Mutating a minibinder against an Hpt domain-containing protein

The target, from an Hpt domain-containing protein of Micrococcaceae: MPEEALFDPQIIHTLAANLGNKALAYRFLSDYLDLLPRRKSRIIDALGDRDPEVAMDAILSLKITSAMVGAQDAENRCRILQSLVTQGNLGTAALEATALGNSIDALAADAQQILTFHDLLSPGGG

The starting design, a 67-residue helical minibinder: SEEERNELLEKALKVILYADDPEVIRKLVEEDPKIKELIVELVKAYKNEEDVEYVVRKLKKVFREAQ

In silico complex, binder last:
Amino acid sequence: MPEEALFDPQIIHTLAANLGNKALAYRFLSDYLDLLPRRKSRIIDALGDRDPEVAMDAILSLKITSAMVGAQDAENRCRILQSLVTQGNLGTAALEATALGNSIDALAADAQQILTFHDLLSPGGG
Amino acid sequence: SEEERNELLEKALKVILYADDPEVIRKLVEEDPKIKELIVELVKAYKNEEDVEYVVRKLKKVFREAQ
């Protein structure tokens, strides 16, 4: 089995239950996935510009949305980035942002399978 | 109504999703001023590293007050 820690499908099911709306939870997941390249670029650009305030905003936004959809590897990498930026270690943070990019590619592959499974189970999909 | 609840929840999820994009947040606040309180709480949560469950509880509170 590929790494199960990249996505935990129980977390998105819990979000759906908390919202009382499964379609909203999966729409949130779909939007999260669509924004991943932009969020990676924003983090990398802010670190390259030596703008830790913008970098922290982008890192924390990605961290919490990753936690909400169950993208645990991305969440963990954002936690590492948060610590590095807080310490002022922007060089190491930039290297870690590259590893986050690799995690994003793996997320996209796994998430398409999760979204496809949801479509098969949705009322319209029969 | 259920439609109003779902619409507010969708806007609140956009606030969370686009929290680092001030132009999107400004538009959402202009559409529904109740989102402004949610934005303040989200900024506090980011700074305090509060967990996801806390954010979801705040979204539910905003929804209940919309009814």

All structures and binding effects here were computed, and none was measured.

The site was largely helical. The binder's first helix laid Leu9, Leu13, Ile16 and Leu17 along a hydrophobic surface including target Leu24, Phe28, Leu35 and Met68. Binder Glu10 paired with target Arg27, and binder Asp20 with target Arg39 and Arg42, while binder Tyr46 rested on target Leu60, Ser61 and Ile64. Each round began from the best design so far, the parent sequence, and all mutations were in the binder.

1. With arginine in place of Leu13, valine of Tyr46, serine of Glu49 and aspartate of Lys60, the predicted grip loosened greatly. No reliable complex emerged. Leu13 had lain against target Phe28, where a charge would plausibly be unwelcome, but the other three residues had also made contacts.

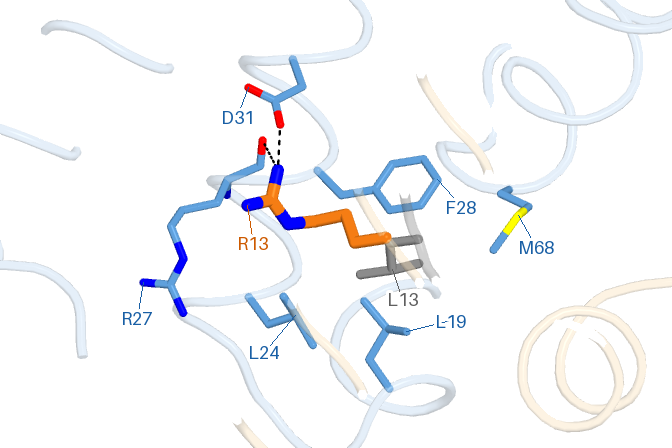
Arginine in place of Leu13 near target Leu24 and Phe28, with the old side chain gray, the new one orange and target residues blue. Throughout, dashed lines are the polar contacts of just the one model drawn; the text counts only contacts that most of the models share.

2. Alanine in place of Leu13, methionine of Leu17, glycine of Asp20 and isoleucine of Val52 brought a large loss in predicted complex formation. Again the binder could not be placed with confidence. Alanine offers target Phe28 less surface, and glycine cannot form Asp20's salt bridges, so either may have contributed.

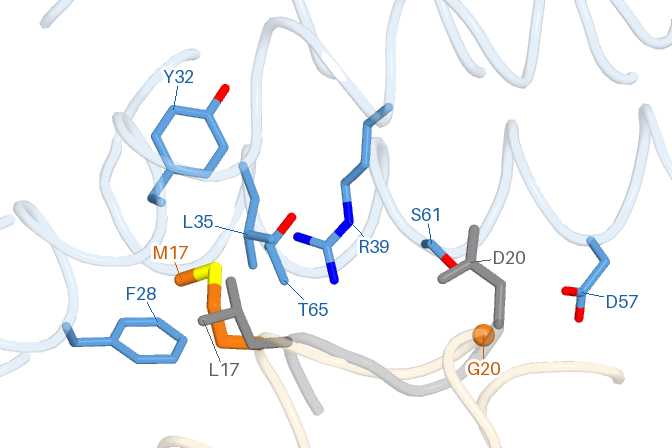
Methionine in place of Leu17 and glycine in place of Asp20, with target Phe28, Leu35 and Arg39.

3. Isoleucine in place of both Ala19 and Leu42, proline of Ala45 and phenylalanine of Tyr46 were a large improvement in predicted binding. Phe46 occupied a different patch from the tyrosine, on target Ile11, Leu15 and Met68, a greasy setting that should suit a ring without a hydroxyl. Ile42 reached target Leu19, and Ile19 settled against target Ser61, which alanine had only brushed. The credit could not be divided, and all four were carried forward.

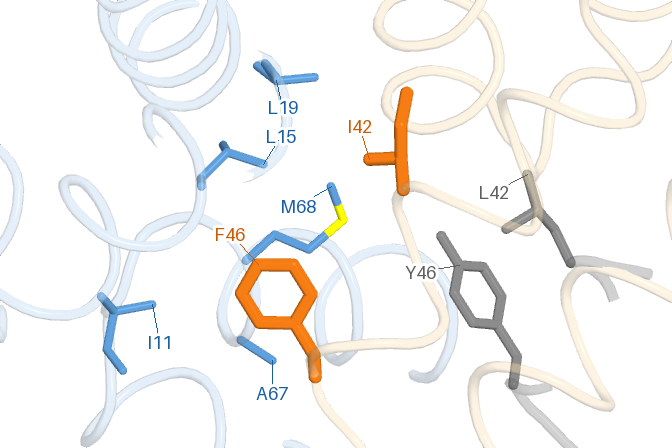
Phenylalanine in place of Tyr46 and isoleucine in place of Leu42 near target Ile11, Leu15, Leu19 and Met68, with the old binder overlaid on the new pose.

4. Given arginine in place of Glu4, methionine of Asn6 and isoleucine of both Leu9 and Lys36, the complex was expected to form about as readily. Met6 traded a hydrogen bond to target Asn21 for packing, and Ile9 kept leucine's contacts with target Leu19 and Leu24. Positions 4 and 36 made no lasting contact. The parent sequence stayed.

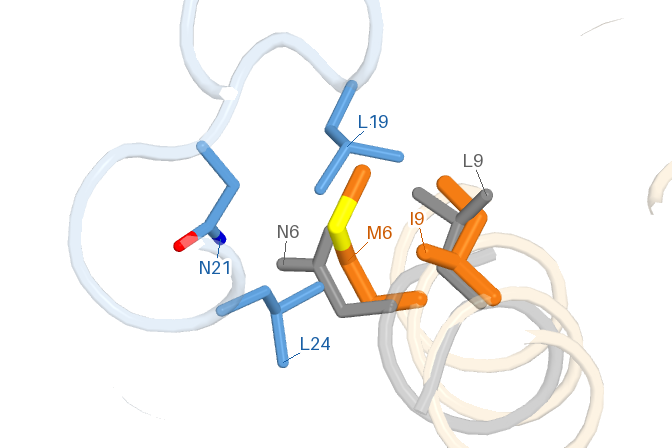
Isoleucine in place of Leu9 and methionine in place of Asn6, with target Leu19, Asn21 and Leu24.

5. With asparagine in place of Phe46 and isoleucine of Val55, predicted binding held steady, and neither was kept. Asn46 gave up the ring's contacts, while binder Ile55 and Tyr54 gained packing against target Ile64. Either that compensated, or the ring mattered less than its contacts suggested.

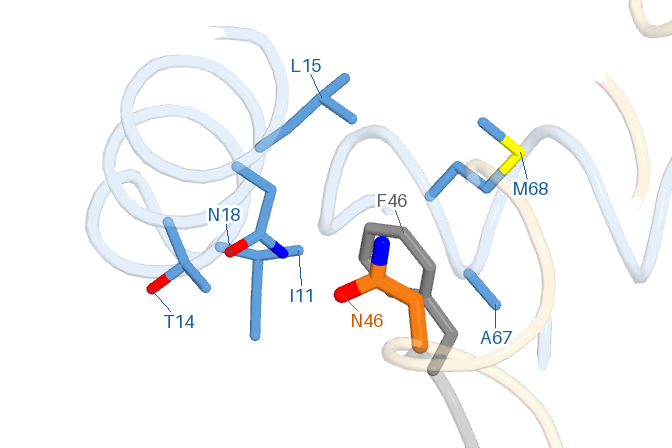
Asparagine in place of Phe46, with target Ile11, Leu15 and Met68.

6. Isoleucine in place of Leu9 and threonine of Lys47 tightened the modelled grip, and both entered the parent sequence. The local contacts did not explain it: Ile9 met the same target leucines, and position 47 had no stable partner before or after. Elsewhere, binder Tyr54 gained target Ile64, and a close approach of like charges between binder Asp20 and target Asp57 disappeared.

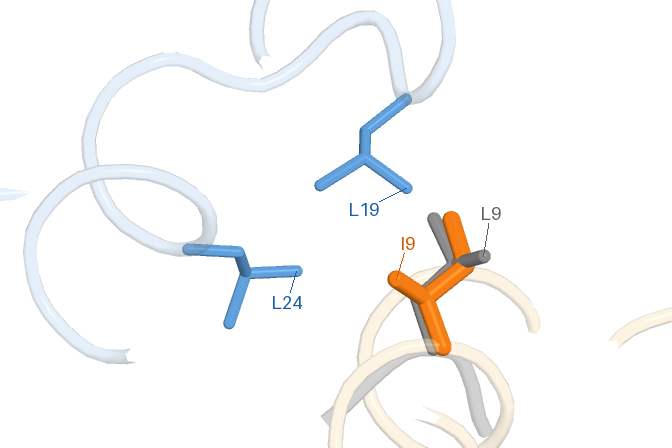
Isoleucine in place of Leu9, beside target Leu19 and Leu24.

7. Methionine in place of Asn6, leucine of Ile42, valine of Lys60 and tyrosine of Phe63 made no real difference to predicted complex formation. Leu42 covered target Leu19 as isoleucine had, Met6 lost the hydrogen bond to target Asn21, and positions 60 and 63 stayed off the interface. None was retained.

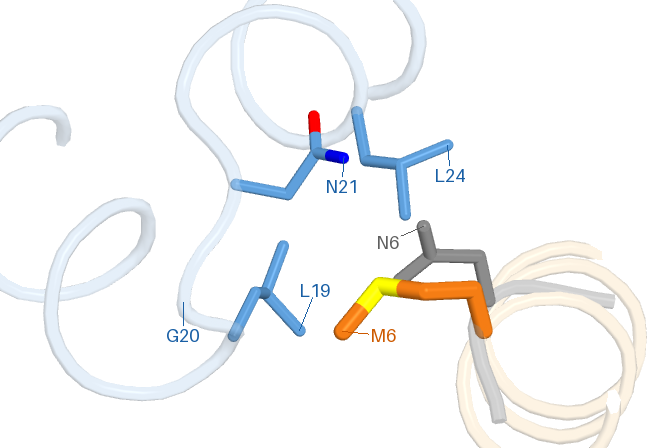
Methionine in place of Asn6, with target Leu19, Gly20, Asn21 and Leu24.

8. Methionine in place of Asn6 and tyrosine of Phe63, on their own, were neither a gain nor a loss in computed binding, and were dropped. Met6 again leaned on target Asn21, suggesting that asparagine's hydrogen bond was replaceable.

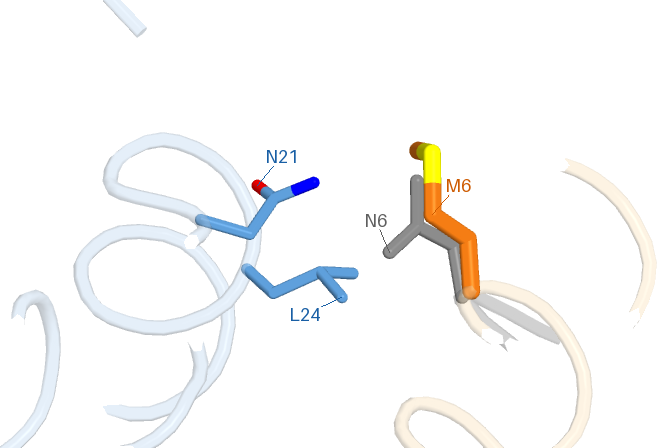
Methionine in place of Asn6, beside target Asn21 and Leu24.

9. With tyrosine in place of Asn6, glutamine of Leu17, leucine of Phe46 and phenylalanine of Asn48, the complex was predicted to form about as readily. Gln17 preserved leucine's packing on target Phe28, Asp31, Tyr32 and Leu35, and a hydrogen bond to the Phe28 backbone perhaps accommodated its amide. Leu46 still reached target Leu15 and Met68. Binder Asp20 lost its salt bridge to target Arg39, while binder Glu50 gained one to target Lys63. The parent sequence stood.

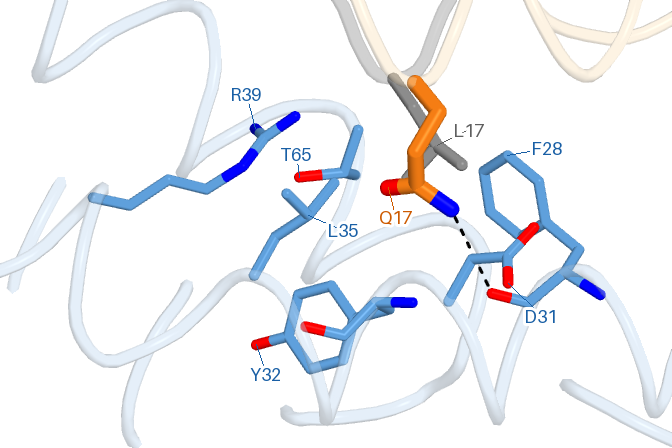
Glutamine in place of Leu17, with target Phe28, Asp31, Tyr32 and Leu35.

10. Modelled binding held steady with methionine in place of Ile9 and aspartate of Glu10, so neither was adopted. Met9 only grazed target Leu19 and Leu24, while the shorter acid still formed the salt bridge to target Arg27.

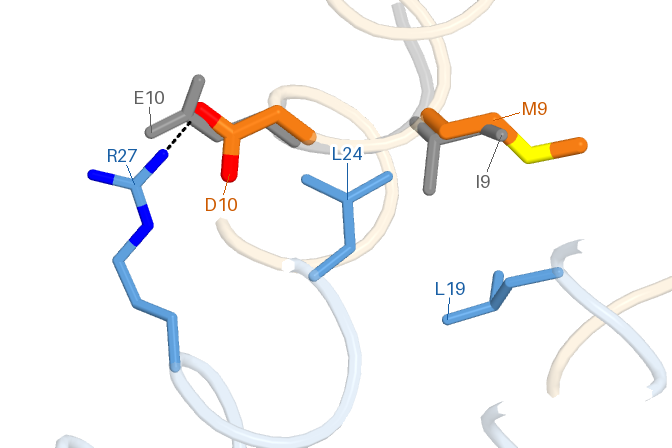
Aspartate in place of Glu10 and methionine in place of Ile9, with target Leu19, Leu24 and Arg27.

11. Alanine in place of Ile9 and leucine of Phe46 neither tightened nor loosened the predicted grip, leaving the parent sequence unchanged. Ala9 scarcely reached target Leu19 and Leu24, so bulk there seemed dispensable. Leu46 lost target Ile11 and Ala67 but kept Thr14, Leu15 and Met68.

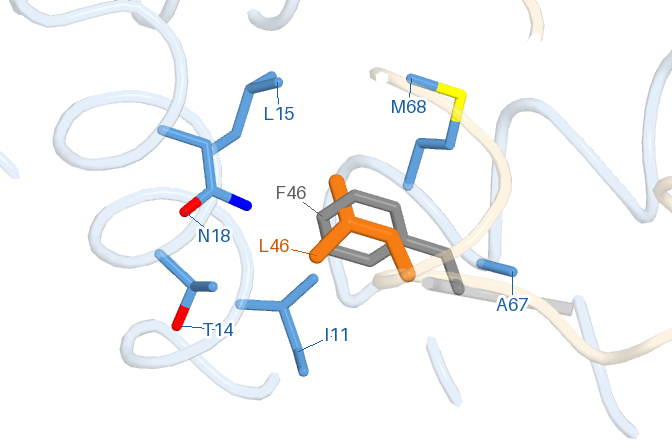
Leucine in place of Phe46, with target Ile11, Thr14, Leu15 and Met68.

12. Serine in place of Ile9 and histidine of Asp51 meant a loss in predicted complex formation and were discarded. His51 still lay on target Lys63 and Ile64 but lacked aspartate's salt bridge to the lysine. Ser9 made as little contact as the tolerated alanine, which pointed toward the missing charge pair, although serine's polarity beside the target leucines could also have cost something.

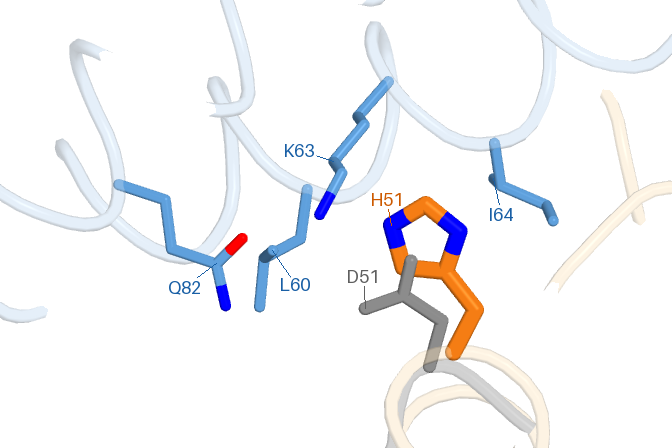
Histidine in place of Asp51, with target Leu60, Lys63 and Ile64.

13. Arginine in place of Glu4 and proline of Val40 improved on the parent sequence in predicted binding, and both were carried forward. Neither position held a persistent target contact before or after, and binder Asp20 again came near the like charge of target Asp57. The contacts left this gain unexplained.

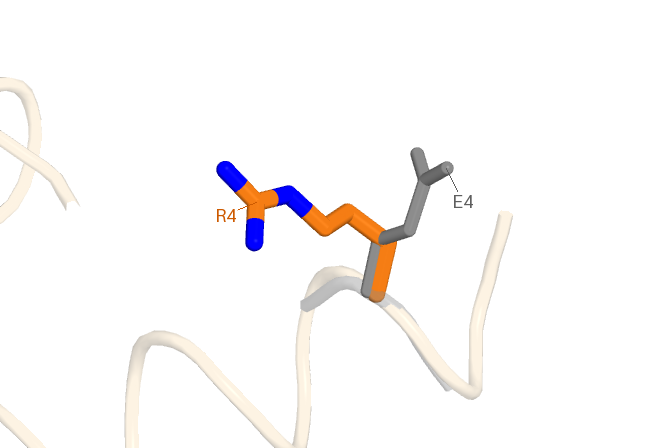
Arginine in place of Glu4, with no target residue near enough to draw.

14. With arginine in place of Ile16, tryptophan of Phe46, asparagine of Asp51 and glutamate of Tyr54, the complex was expected to form far less readily. The binder shifted, Arg16 lost isoleucine's contact with target Phe28, and the other three positions disengaged. That removed the salt bridge to target Lys63 and Tyr54's hydrogen bonds to target Asp57. No single mutation could be blamed, and none was kept.

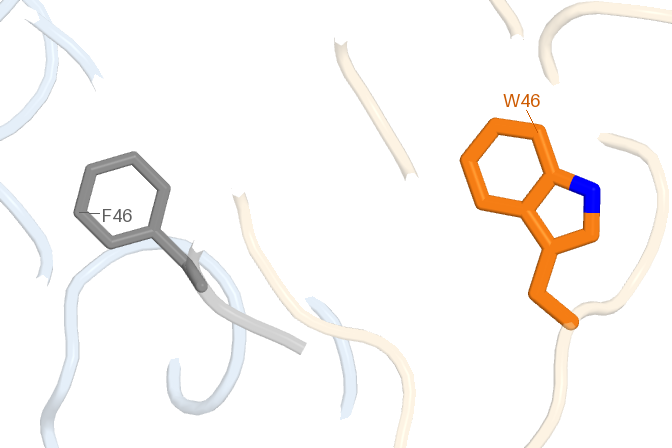
Tryptophan in place of Phe46, with the old binder overlaid on the new pose and no target residue near enough to draw.

15. With serine in place of both Asn48 and Glu50, computed binding held steady, and the parent sequence remained. Asn48 had merely brushed target Lys63, and neither Glu50 nor the serines had a regular partner, so little seemed at stake.

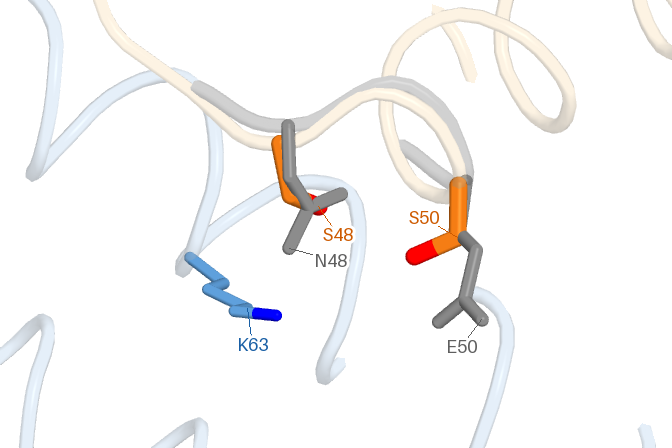
Serine in place of Asn48 and Glu50, with target Lys63.

16. Leucine in place of Ile9, aspartate of Glu31, glutamate of Pro33 and tyrosine of Phe46 greatly loosened the predicted grip and were rejected. The pose moved, Tyr46 left phenylalanine's patch, and binder Ile16 came off target Phe28. Leu9 kept its partners, and positions 31 and 33 had none. Together with round 3, this suggested that the hydroxyl fitted the hydrophobic patch poorly, though changes to the binder's fold could not be excluded.

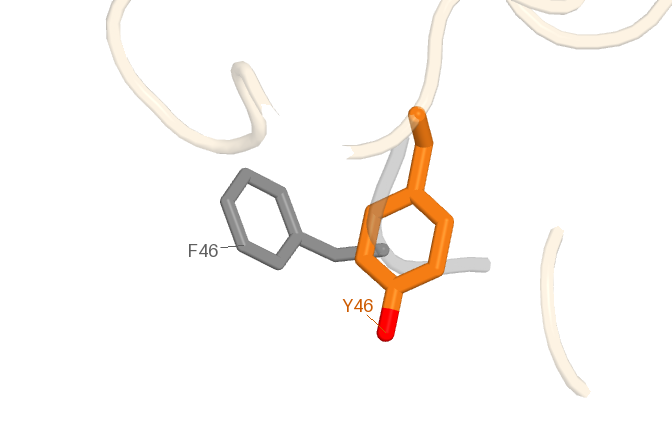
Tyrosine in place of Phe46, with the old binder overlaid on the new pose and no target residue within drawing range.

The best design came from round 13, with a confidently modelled interface and far better predicted binding than the start. It carried Arg4, Ile9, Ile19, Pro40, Ile42, Pro45, Phe46 and Thr47.

Its sequence: SEERRNELIEKALKVILYIDDPEVIRKLVEEDPKIKELIPEIVKPFTNEEDVEYVVRKLKKVFREAQ

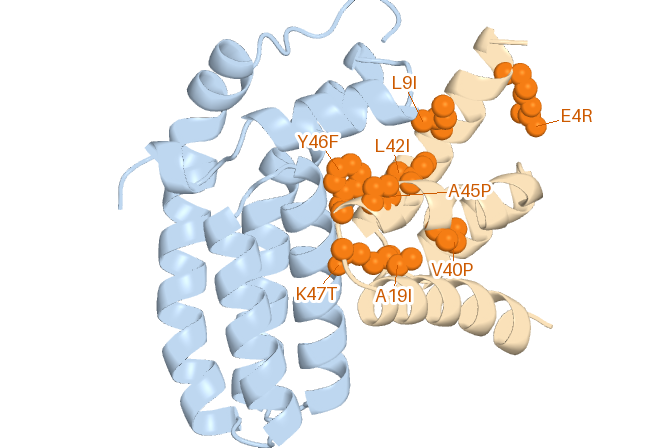
The whole final complex, with the target pale blue, the binder pale orange and side chains that differ from the start as orange spheres.

The predictions favored a hydrophobic helical face, with binder Leu13, Ile16 and Leu17 around target Phe28, although glutamine was tolerated at 17. Acids bordered it, with binder Glu10 or Asp10 facing target Arg27, Asp20 facing target Arg39 and Arg42, and Asp51 facing target Lys63. Binder Ile19 covered target Ser61, isoleucine or leucine at 42 covered target Leu19, and Tyr54 joined target Asp57, Leu60 and Ile64. At binder position 46 they favored phenylalanine or leucine against target Leu15 and Met68, and accepted asparagine alongside Ile55, while positions 6 and 9 were fairly permissive. The changes to avoid, all inferred from combined mutations, were arginine at 13 or 16, stripping back the side chains at 13 and 20, losing the acid at 51, and tyrosine or tryptophan at 46.